Engineer: The target is a 3'5'-cyclic nucleotide phosphodiesterase from Haematococcus lacustris.

Target sequence: MQLNGSRPSGGSDPKSMRNSPHNTSEGSGAHKIVDDDQRSLVLQVALKCADLGHLASPRAVHKKWVCYLEEEFFRQGDREKANALSVSPLMDREKNGITKSQVGFFDIVALPLFQSFAQAFHDATPMLDAVKDNYQMWREEVGAGHR

Starting minibinder: MENLAEIFLKLYQKLEEKREELEKKIEEMEEDEDVDEDELAELYFIYYYLGLDTGRLREIAEKYKEKEEEEKQ

Modelled complex:
């Protein structure tokens, strides 16, 4: 069986969004998109949530992801030291890395973003719940002094 | 009932206010000889991710704010 162009993935979404400009029904979700500017705003927020989708992973997966990213930053800082350059912020393994910034990041960025997204789209509530759980994990880790 | 624009305009405004606050604090800390470099690095990290700043999102938010004010007249 061929897996060919039977699913042209690039052509569907803009057309279906344009054909529903006056839908006031709440039956398909909490809120409806009413014009092209609102659609663009929704898509930009959704893209940000997708870019930060690792925040909605299970605790162990999320923590591993953050720890890997932190180690990548530290290795870049090691290269900067080796080349007699100033070490970039968050990249000095002898100082705090991104794991120490997670509580502040969730408070200021992640929670407001996913709370608003789930308010707009109730089907995203499981993502918000996972983000809240990871936030709580990081708060517990601050109290334990864990890296 | 809040519509999608109202929900996301509130989000944008909240994040932009925090972004401006952090920008000022970062600038002050960058001039401080005794800066806590760990605190400054944390602020850079958060400031980077506060950027819902595409020019398009700002433009849309401003347009909806003006439209809301016109409807109150």
């Amino acid at each position: 069986m061929q897996l060919n162009g039977s699913r042209p993935s690039g052509g569907s979404d803009p057309k279906s969004m344009r054909n529903s400009p006056h839908n006031t029904s709440e039956g398909s979700g909490a809120h409806k998109i009413v014009d092209d500017d609102q659609r663009s705003l929704v898509l930009q927020v959704a893209l940000k949530c997708a870019d930060l989708g690792h925040l909605a992973s299970p605790r162990a997966v999320h923590k591993k992801w953050v720890c890997y990213l932190e180690e990548e930053f530290f290795r870049q800082g090691d290269r900067e030291k080796a080349n007699a350059l100033s070490v970039s912020p968050l990249m000095d393994r002898e100082k705090n890395g991104i794991t120490k910034s997670q509580v502040g990041f969730f408070d200021i960025v992640a929670l407001p973003l996913f709370q608003s997204f789930a308010q707009a789209f109730h089907d995203a509530t499981p993502m918000l719940d996972a983000v809240k759980d990871n936030y709580q994990m990081w708060r517990e880790e601050v109290g334990a002094g864990h890296r | 009932m809040e519509n999608l624009a109202e929900i996301f305009l509130k989000l944008y405004q909240k994040l932009e206010e925090k972004r401006e606050e952090l920008e000022k604090k970062i600038e002050e800390m960058e001039e401080d000889e005794d800066v806590d470099e760990d605190e400054l690095a944390e602020l850079y990290f958060i400031y980077y991710y506060l950027g819902l700043d595409t020019g398009r999102l700002r433009e849309i938010a401003e347009k909806y704010k003006e439209k809301e004010e016109e409807e109150k007249q």

Analyst: All the structures and binding effects here are computed predictions, not laboratory measurements.

Engineer: What does L15Y do in the binder's first helix?

Analyst: Computed binding goes up, and this mutant becomes the parent. Leucine only grazes the target's I108 and P112. Tyrosine reaches target K48 and V109 and hydrogen-bonds to the V109 backbone, so its extra length and hydroxyl probably supply an anchor that leucine cannot.

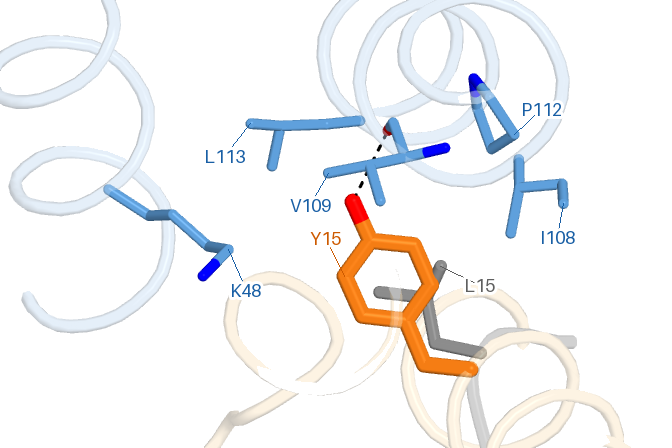
L15Y near target K48, I108, V109 and P112, with the old side chain gray, the new one orange and target residues blue. In every panel, a dashed line is a polar contact in that particular model; the text goes by what most predictions agree on, which may be fewer bonds.

Engineer: And L11Y, a turn away?

Analyst: Computed binding goes down sharply. Both side chains meet target P112, L113 and S116, but elsewhere the binder loses contacts with target L41 and S101 and a backbone hydrogen bond to K48. The ring may be too bulky here, disturbing how both helices sit.

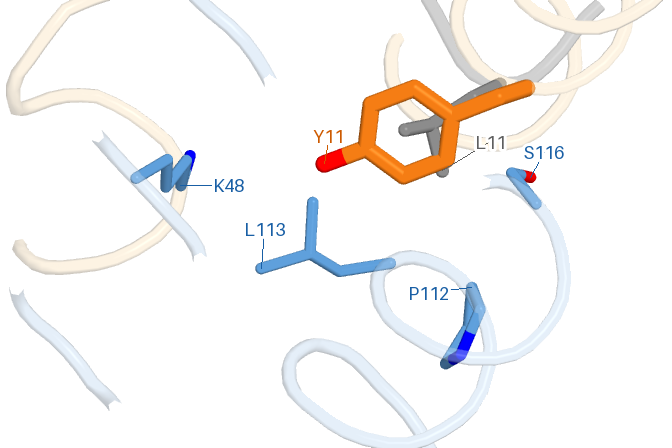
L11Y beside target P112, L113 and S116.

Engineer: What about I46V, in the second helix?

Analyst: It is expected to hurt. Isoleucine covers target G104, F105 and I108, while valine no longer reaches G104. Glycine leaves room on a helix surface, which the longer side chain probably fills better.

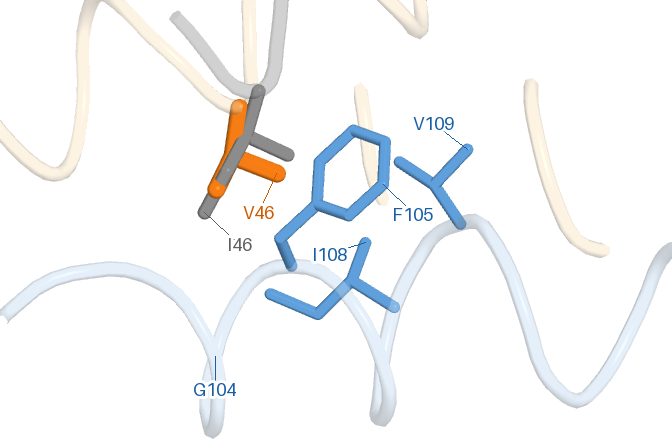
I46V facing target G104, F105 and I108.

Engineer: How do L9D and D38F fare together?

Analyst: The mutant is expected to be a weaker binder. Aspartate at 9 gives up leucine's contact with target L41. Phenylalanine at 38 touches target L90, N96 and G97 but cannot keep aspartate's hydrogen bond to the N96 backbone. Either loss could be responsible.

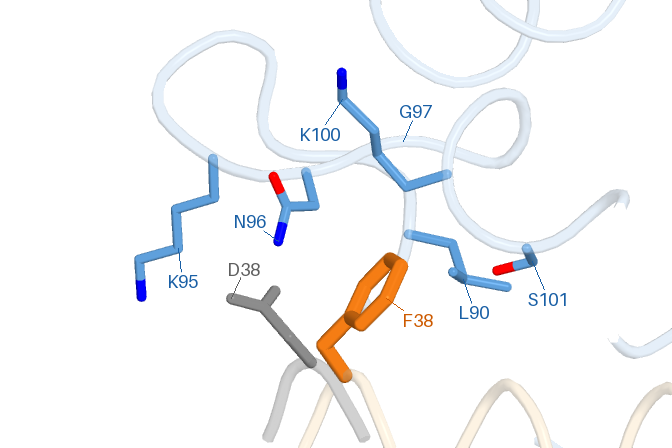
D38F among target L90, N96 and G97.

Engineer: Does E16T matter?

Analyst: Computed binding holds about level, so the parent stays. Neither side chain at this first-helix position has a lasting contact with the target, which fits the lack of effect.

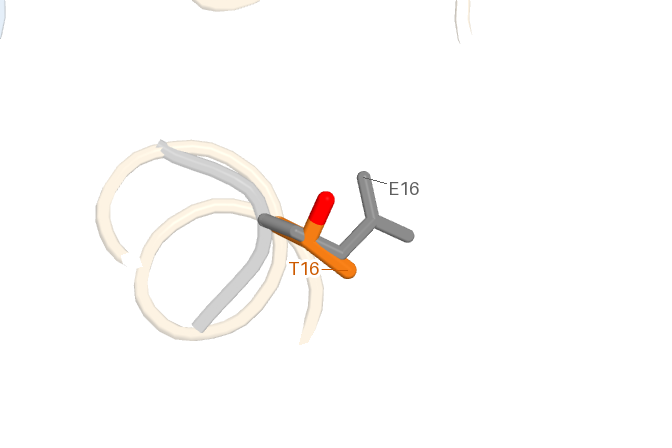
E16T, with no target residue near enough to draw.

Engineer: Suppose K14Y is paired with Y49A.

Analyst: The pair is roughly even with the parent by the score and is not kept. Tyrosine at 14, unlike lysine, settles against target P112 and hydrogen-bonds to the I108 backbone. Alanine at 49 loses target L52 but retains F105, V109 and the backbone hydrogen bond to K48. A gain and a loss may cancel, or both may be minor.

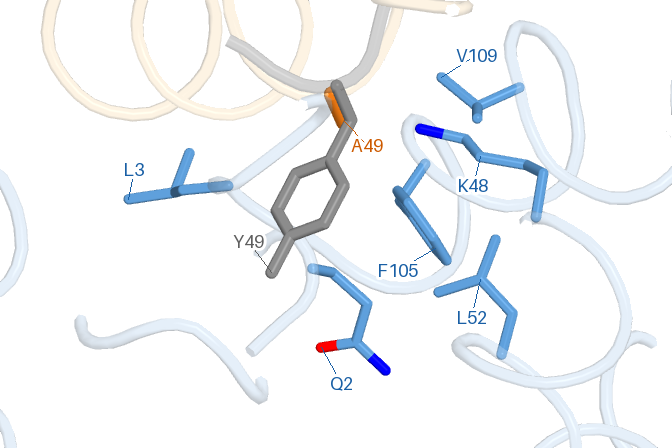
Y49A near target K48, L52, F105 and V109.

Engineer: What happens with L11R?

Analyst: Computed binding goes down. Arginine forms hydrogen bonds to target S116 and the P112 backbone, yet loses leucine's contact with L113. Taken with the tyrosine result, this suggests that the site prefers a compact hydrophobic side chain.

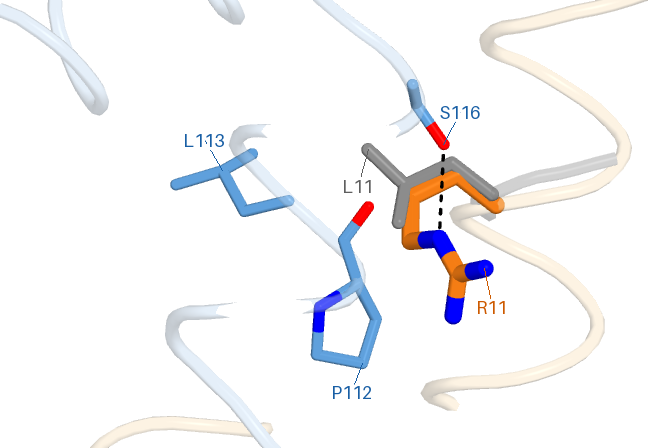
L11R beside target P112, L113 and S116.

Engineer: And A41D with I60L?

Analyst: Predicted binding hardly moves, and neither is retained. Aspartate keeps alanine's contacts with the target's P89 and L90 loop and adds a salt bridge to K95. Leucine at 60 meets target D37, as isoleucine does. The bridge may merely repay the cost of putting a charge beside nonpolar residues.

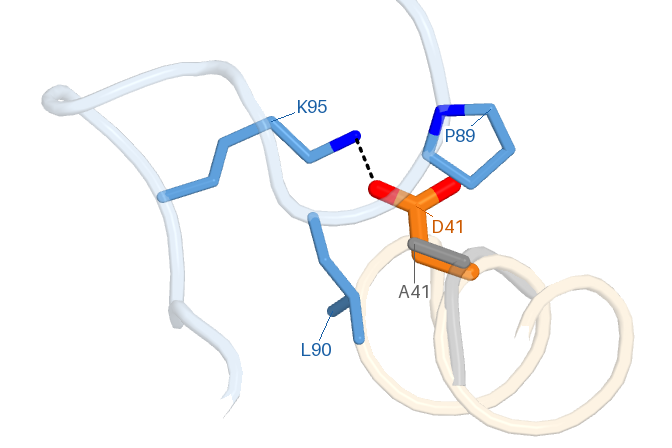
A41D with target P89, L90 and K95.

Engineer: What about K14Y with L57V?

Analyst: This mutant is superior by the score and becomes the parent. Y14 again hydrogen-bonds to the target's I108 backbone, and lies against I108 and P112. Valine at 57 preserves leucine's contacts with target L41 and Q44, while binder I60 gains L41. The tyrosine is a plausible contributor, but neither mutation appears alone, so the credit stays with the pair.

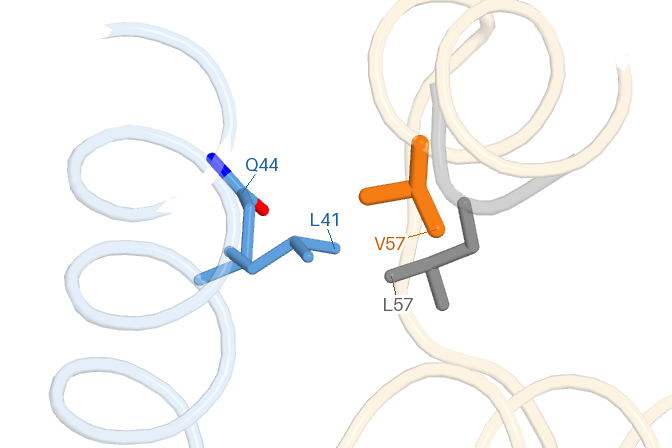
L57V next to target L41 and Q44.

Engineer: How does Y49T compare?

Analyst: It is expected to make little difference and is left out. Threonine gives up target L52 and V109 but keeps F105 and the hydrogen bond to K48. That bond comes from the binder's backbone, which may help explain why the ring is dispensable.

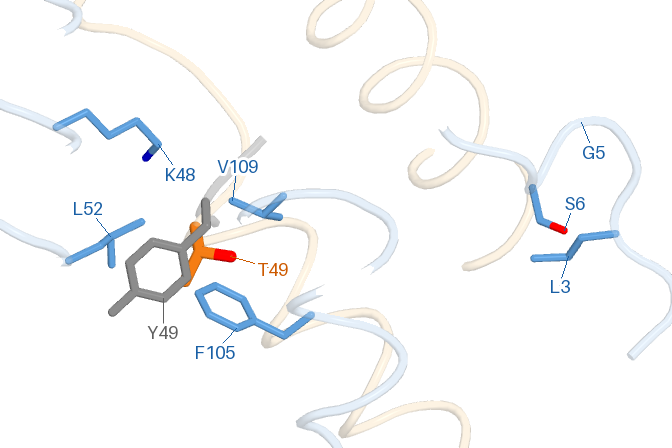
Y49T near target K48, L52, F105 and V109.

Engineer: And a larger side chain in the first helix, A5I?

Analyst: Computed binding is essentially unchanged, so alanine stays. Isoleucine rests against target Q38 and L41, which alanine only brushes. However, binder E2 and L4 lose their contacts with target H31, perhaps offsetting the gain.

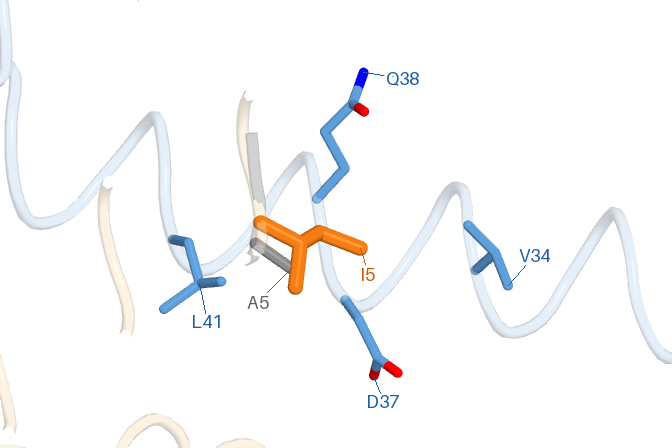
A5I beside target Q38 and L41.

Engineer: What does L50Q do?

Analyst: It is expected to give a weaker binder. Leucine lies across target I108 and V109, whereas glutamine keeps only V109, and the neighboring binder Y49 loses V109. A polar amide is probably a poor match for this hydrophobic patch.

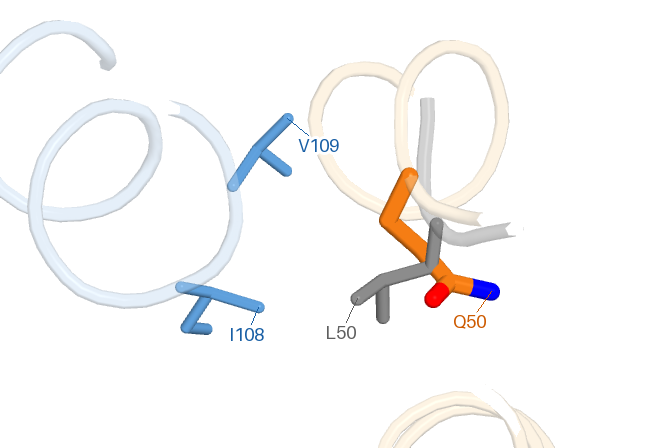
L50Q facing target I108 and V109.

Engineer: What if L4E, F8S, K18R and Y64K come together?

Analyst: The mutant is about equal to the parent by the score and is set aside. Serine at 8 keeps target L41 and V42 but loses phenylalanine's reach to V45, S116, F117, A120 and F121. Glutamate at 4 trades target H31 through I33 for V42. Arginine at 18 meets target I108 more fully, and lysine at 64 drops tyrosine's faint contacts. These changes do not explain why losing the large F8 ring is tolerated.

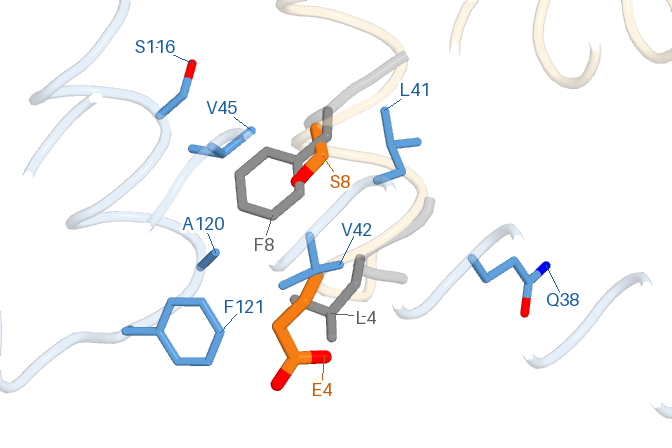
F8S and L4E near target L41, V42, A120 and F121.

Engineer: And L4P, Y49A, D53I and K63R?

Analyst: Computed binding goes up, making this the parent. Proline at 4 gives up leucine's contacts with target H31 through I33, A120 and F121. Alanine at 49 holds only target F105, losing the hydrogen bond to K48. Arginine at 63 lacks lysine's salt bridge to target D37. Isoleucine at 53 meets target L113, where aspartate only skimmed Q44.

The binder also sits differently, with its F8 leaving target L41 and V42. The new hydrophobic contact may favor this arrangement, but no single mutation can be credited.

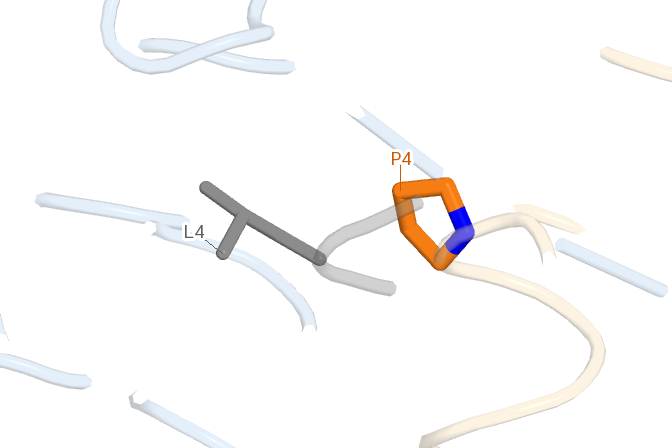
L4P, with no target residue within drawing range.

Engineer: How about F8L with Y12F?

Analyst: The pair is expected to hurt. The binder repositions, and leucine at 8 leaves target F117, A120 and F121 for L41, V42 and V45, keeping S116. Phenylalanine at 12 reaches target L41 and V45, where tyrosine had no stable contact. Losing the aromatic contacts may matter in this arrangement, though the earlier mutant containing F8S shows that the ring is not always needed.

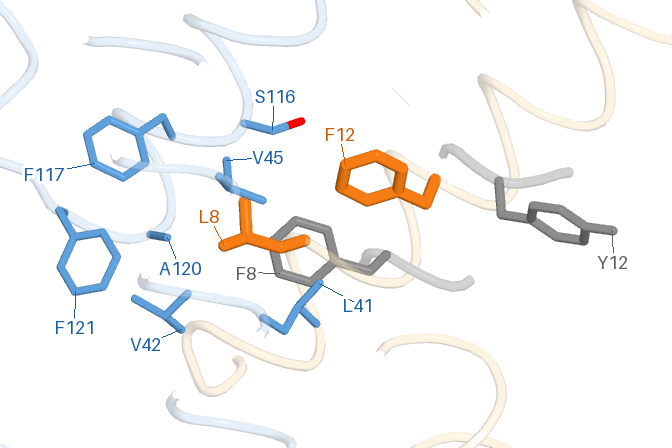
F8L and Y12F near target L41, V45, F117 and F121.

Engineer: What comes of V57L with Y64I?

Analyst: That mutant is inferior by the score. Tyrosine at 64 lies against target Q38 and F121 in the parent, and valine at 57 grazes L113, but neither replacement holds a contact. The binder moves, and its I53 loses target L113. Either mutation could be what unsettles this end of the second helix.

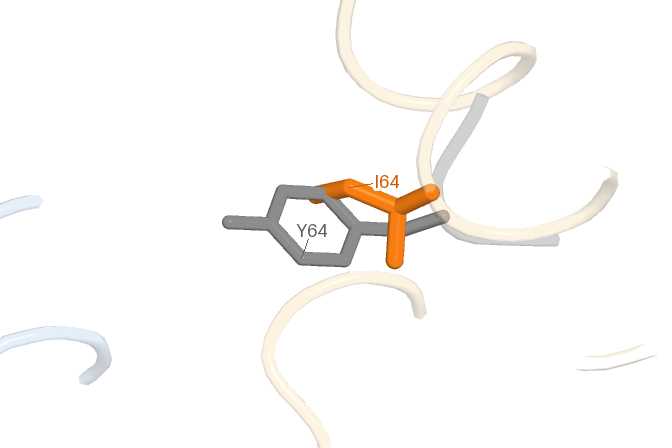
Y64I, with no target residue close enough to show.

Engineer: And E42L?

Analyst: Computed binding goes down. Leucine adds target N96 and K100 to glutamate's contact with S101, but the binder is displaced. Its D38 loses the hydrogen bond to the target's N96 backbone, and its I53 loses L113. These polar surroundings probably suit glutamate better.

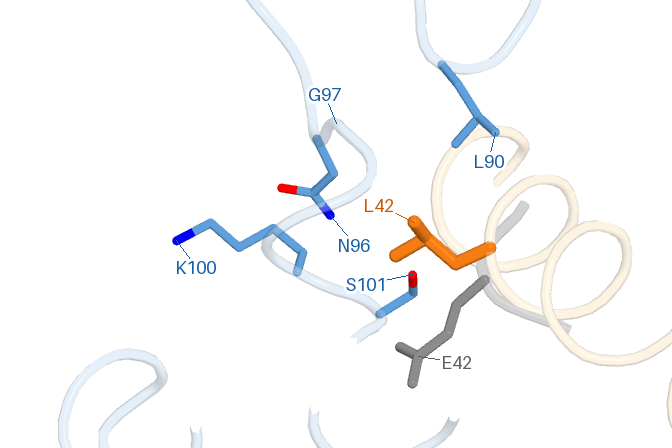
E42L among target N96, K100 and S101.

Engineer: Which design is best overall?

Analyst: The current parent, carrying L4P, K14Y, L15Y, Y49A, D53I, L57V and K63R. It is expected to be a much stronger binder than the start, and its interface is predicted with confidence.

Final sequence: MENPAEIFLKLYQYYEEKREELEKKIEEMEEDEDVDEDELAELYFIYYALGLITGRVREIAERYKEKEEEEKQ

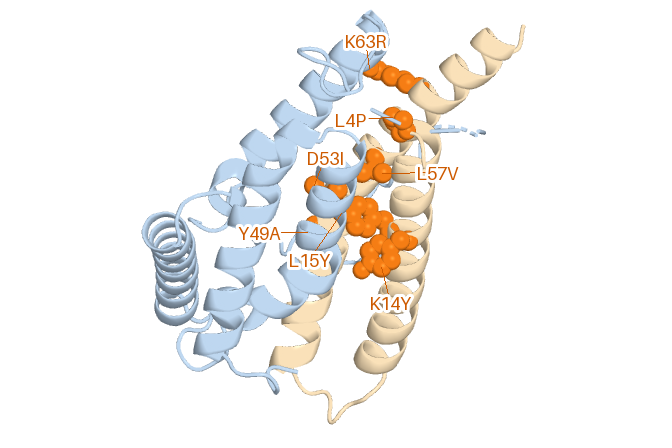
The final complex, with the target pale blue, the binder pale orange and the side chains that differ from the start as orange spheres.

Engineer: So what does this target want from a binder?

Analyst: The predictions favor hydrophobic cover along the target's stretch from G104 to F121. That means leucine at binder position 11 against P112 and L113, isoleucine at 46 over G104 and F105, and leucine at 50 on I108 and V109. Tyrosine at 15 adds a hydrogen bond to the target's V109 backbone. Binder Y14, bonding to the I108 backbone, and I53, against target L113, are favored only as parts of combinations. Binder F8 and Y64 supply aromatic contacts with target F121 in the final arrangement, though neither is shown to be essential.

Near the target's K95 to S101 stretch, the favored design stays acidic, with binder E37 pairing with K95, D38 bonding to the N96 backbone and E42 beside S101. Binder position 49 tolerates small side chains. The predictions argue against tyrosine or arginine at 11, valine at 46, glutamine at 50 and leucine at 42, and against assuming that an added contact makes a better design.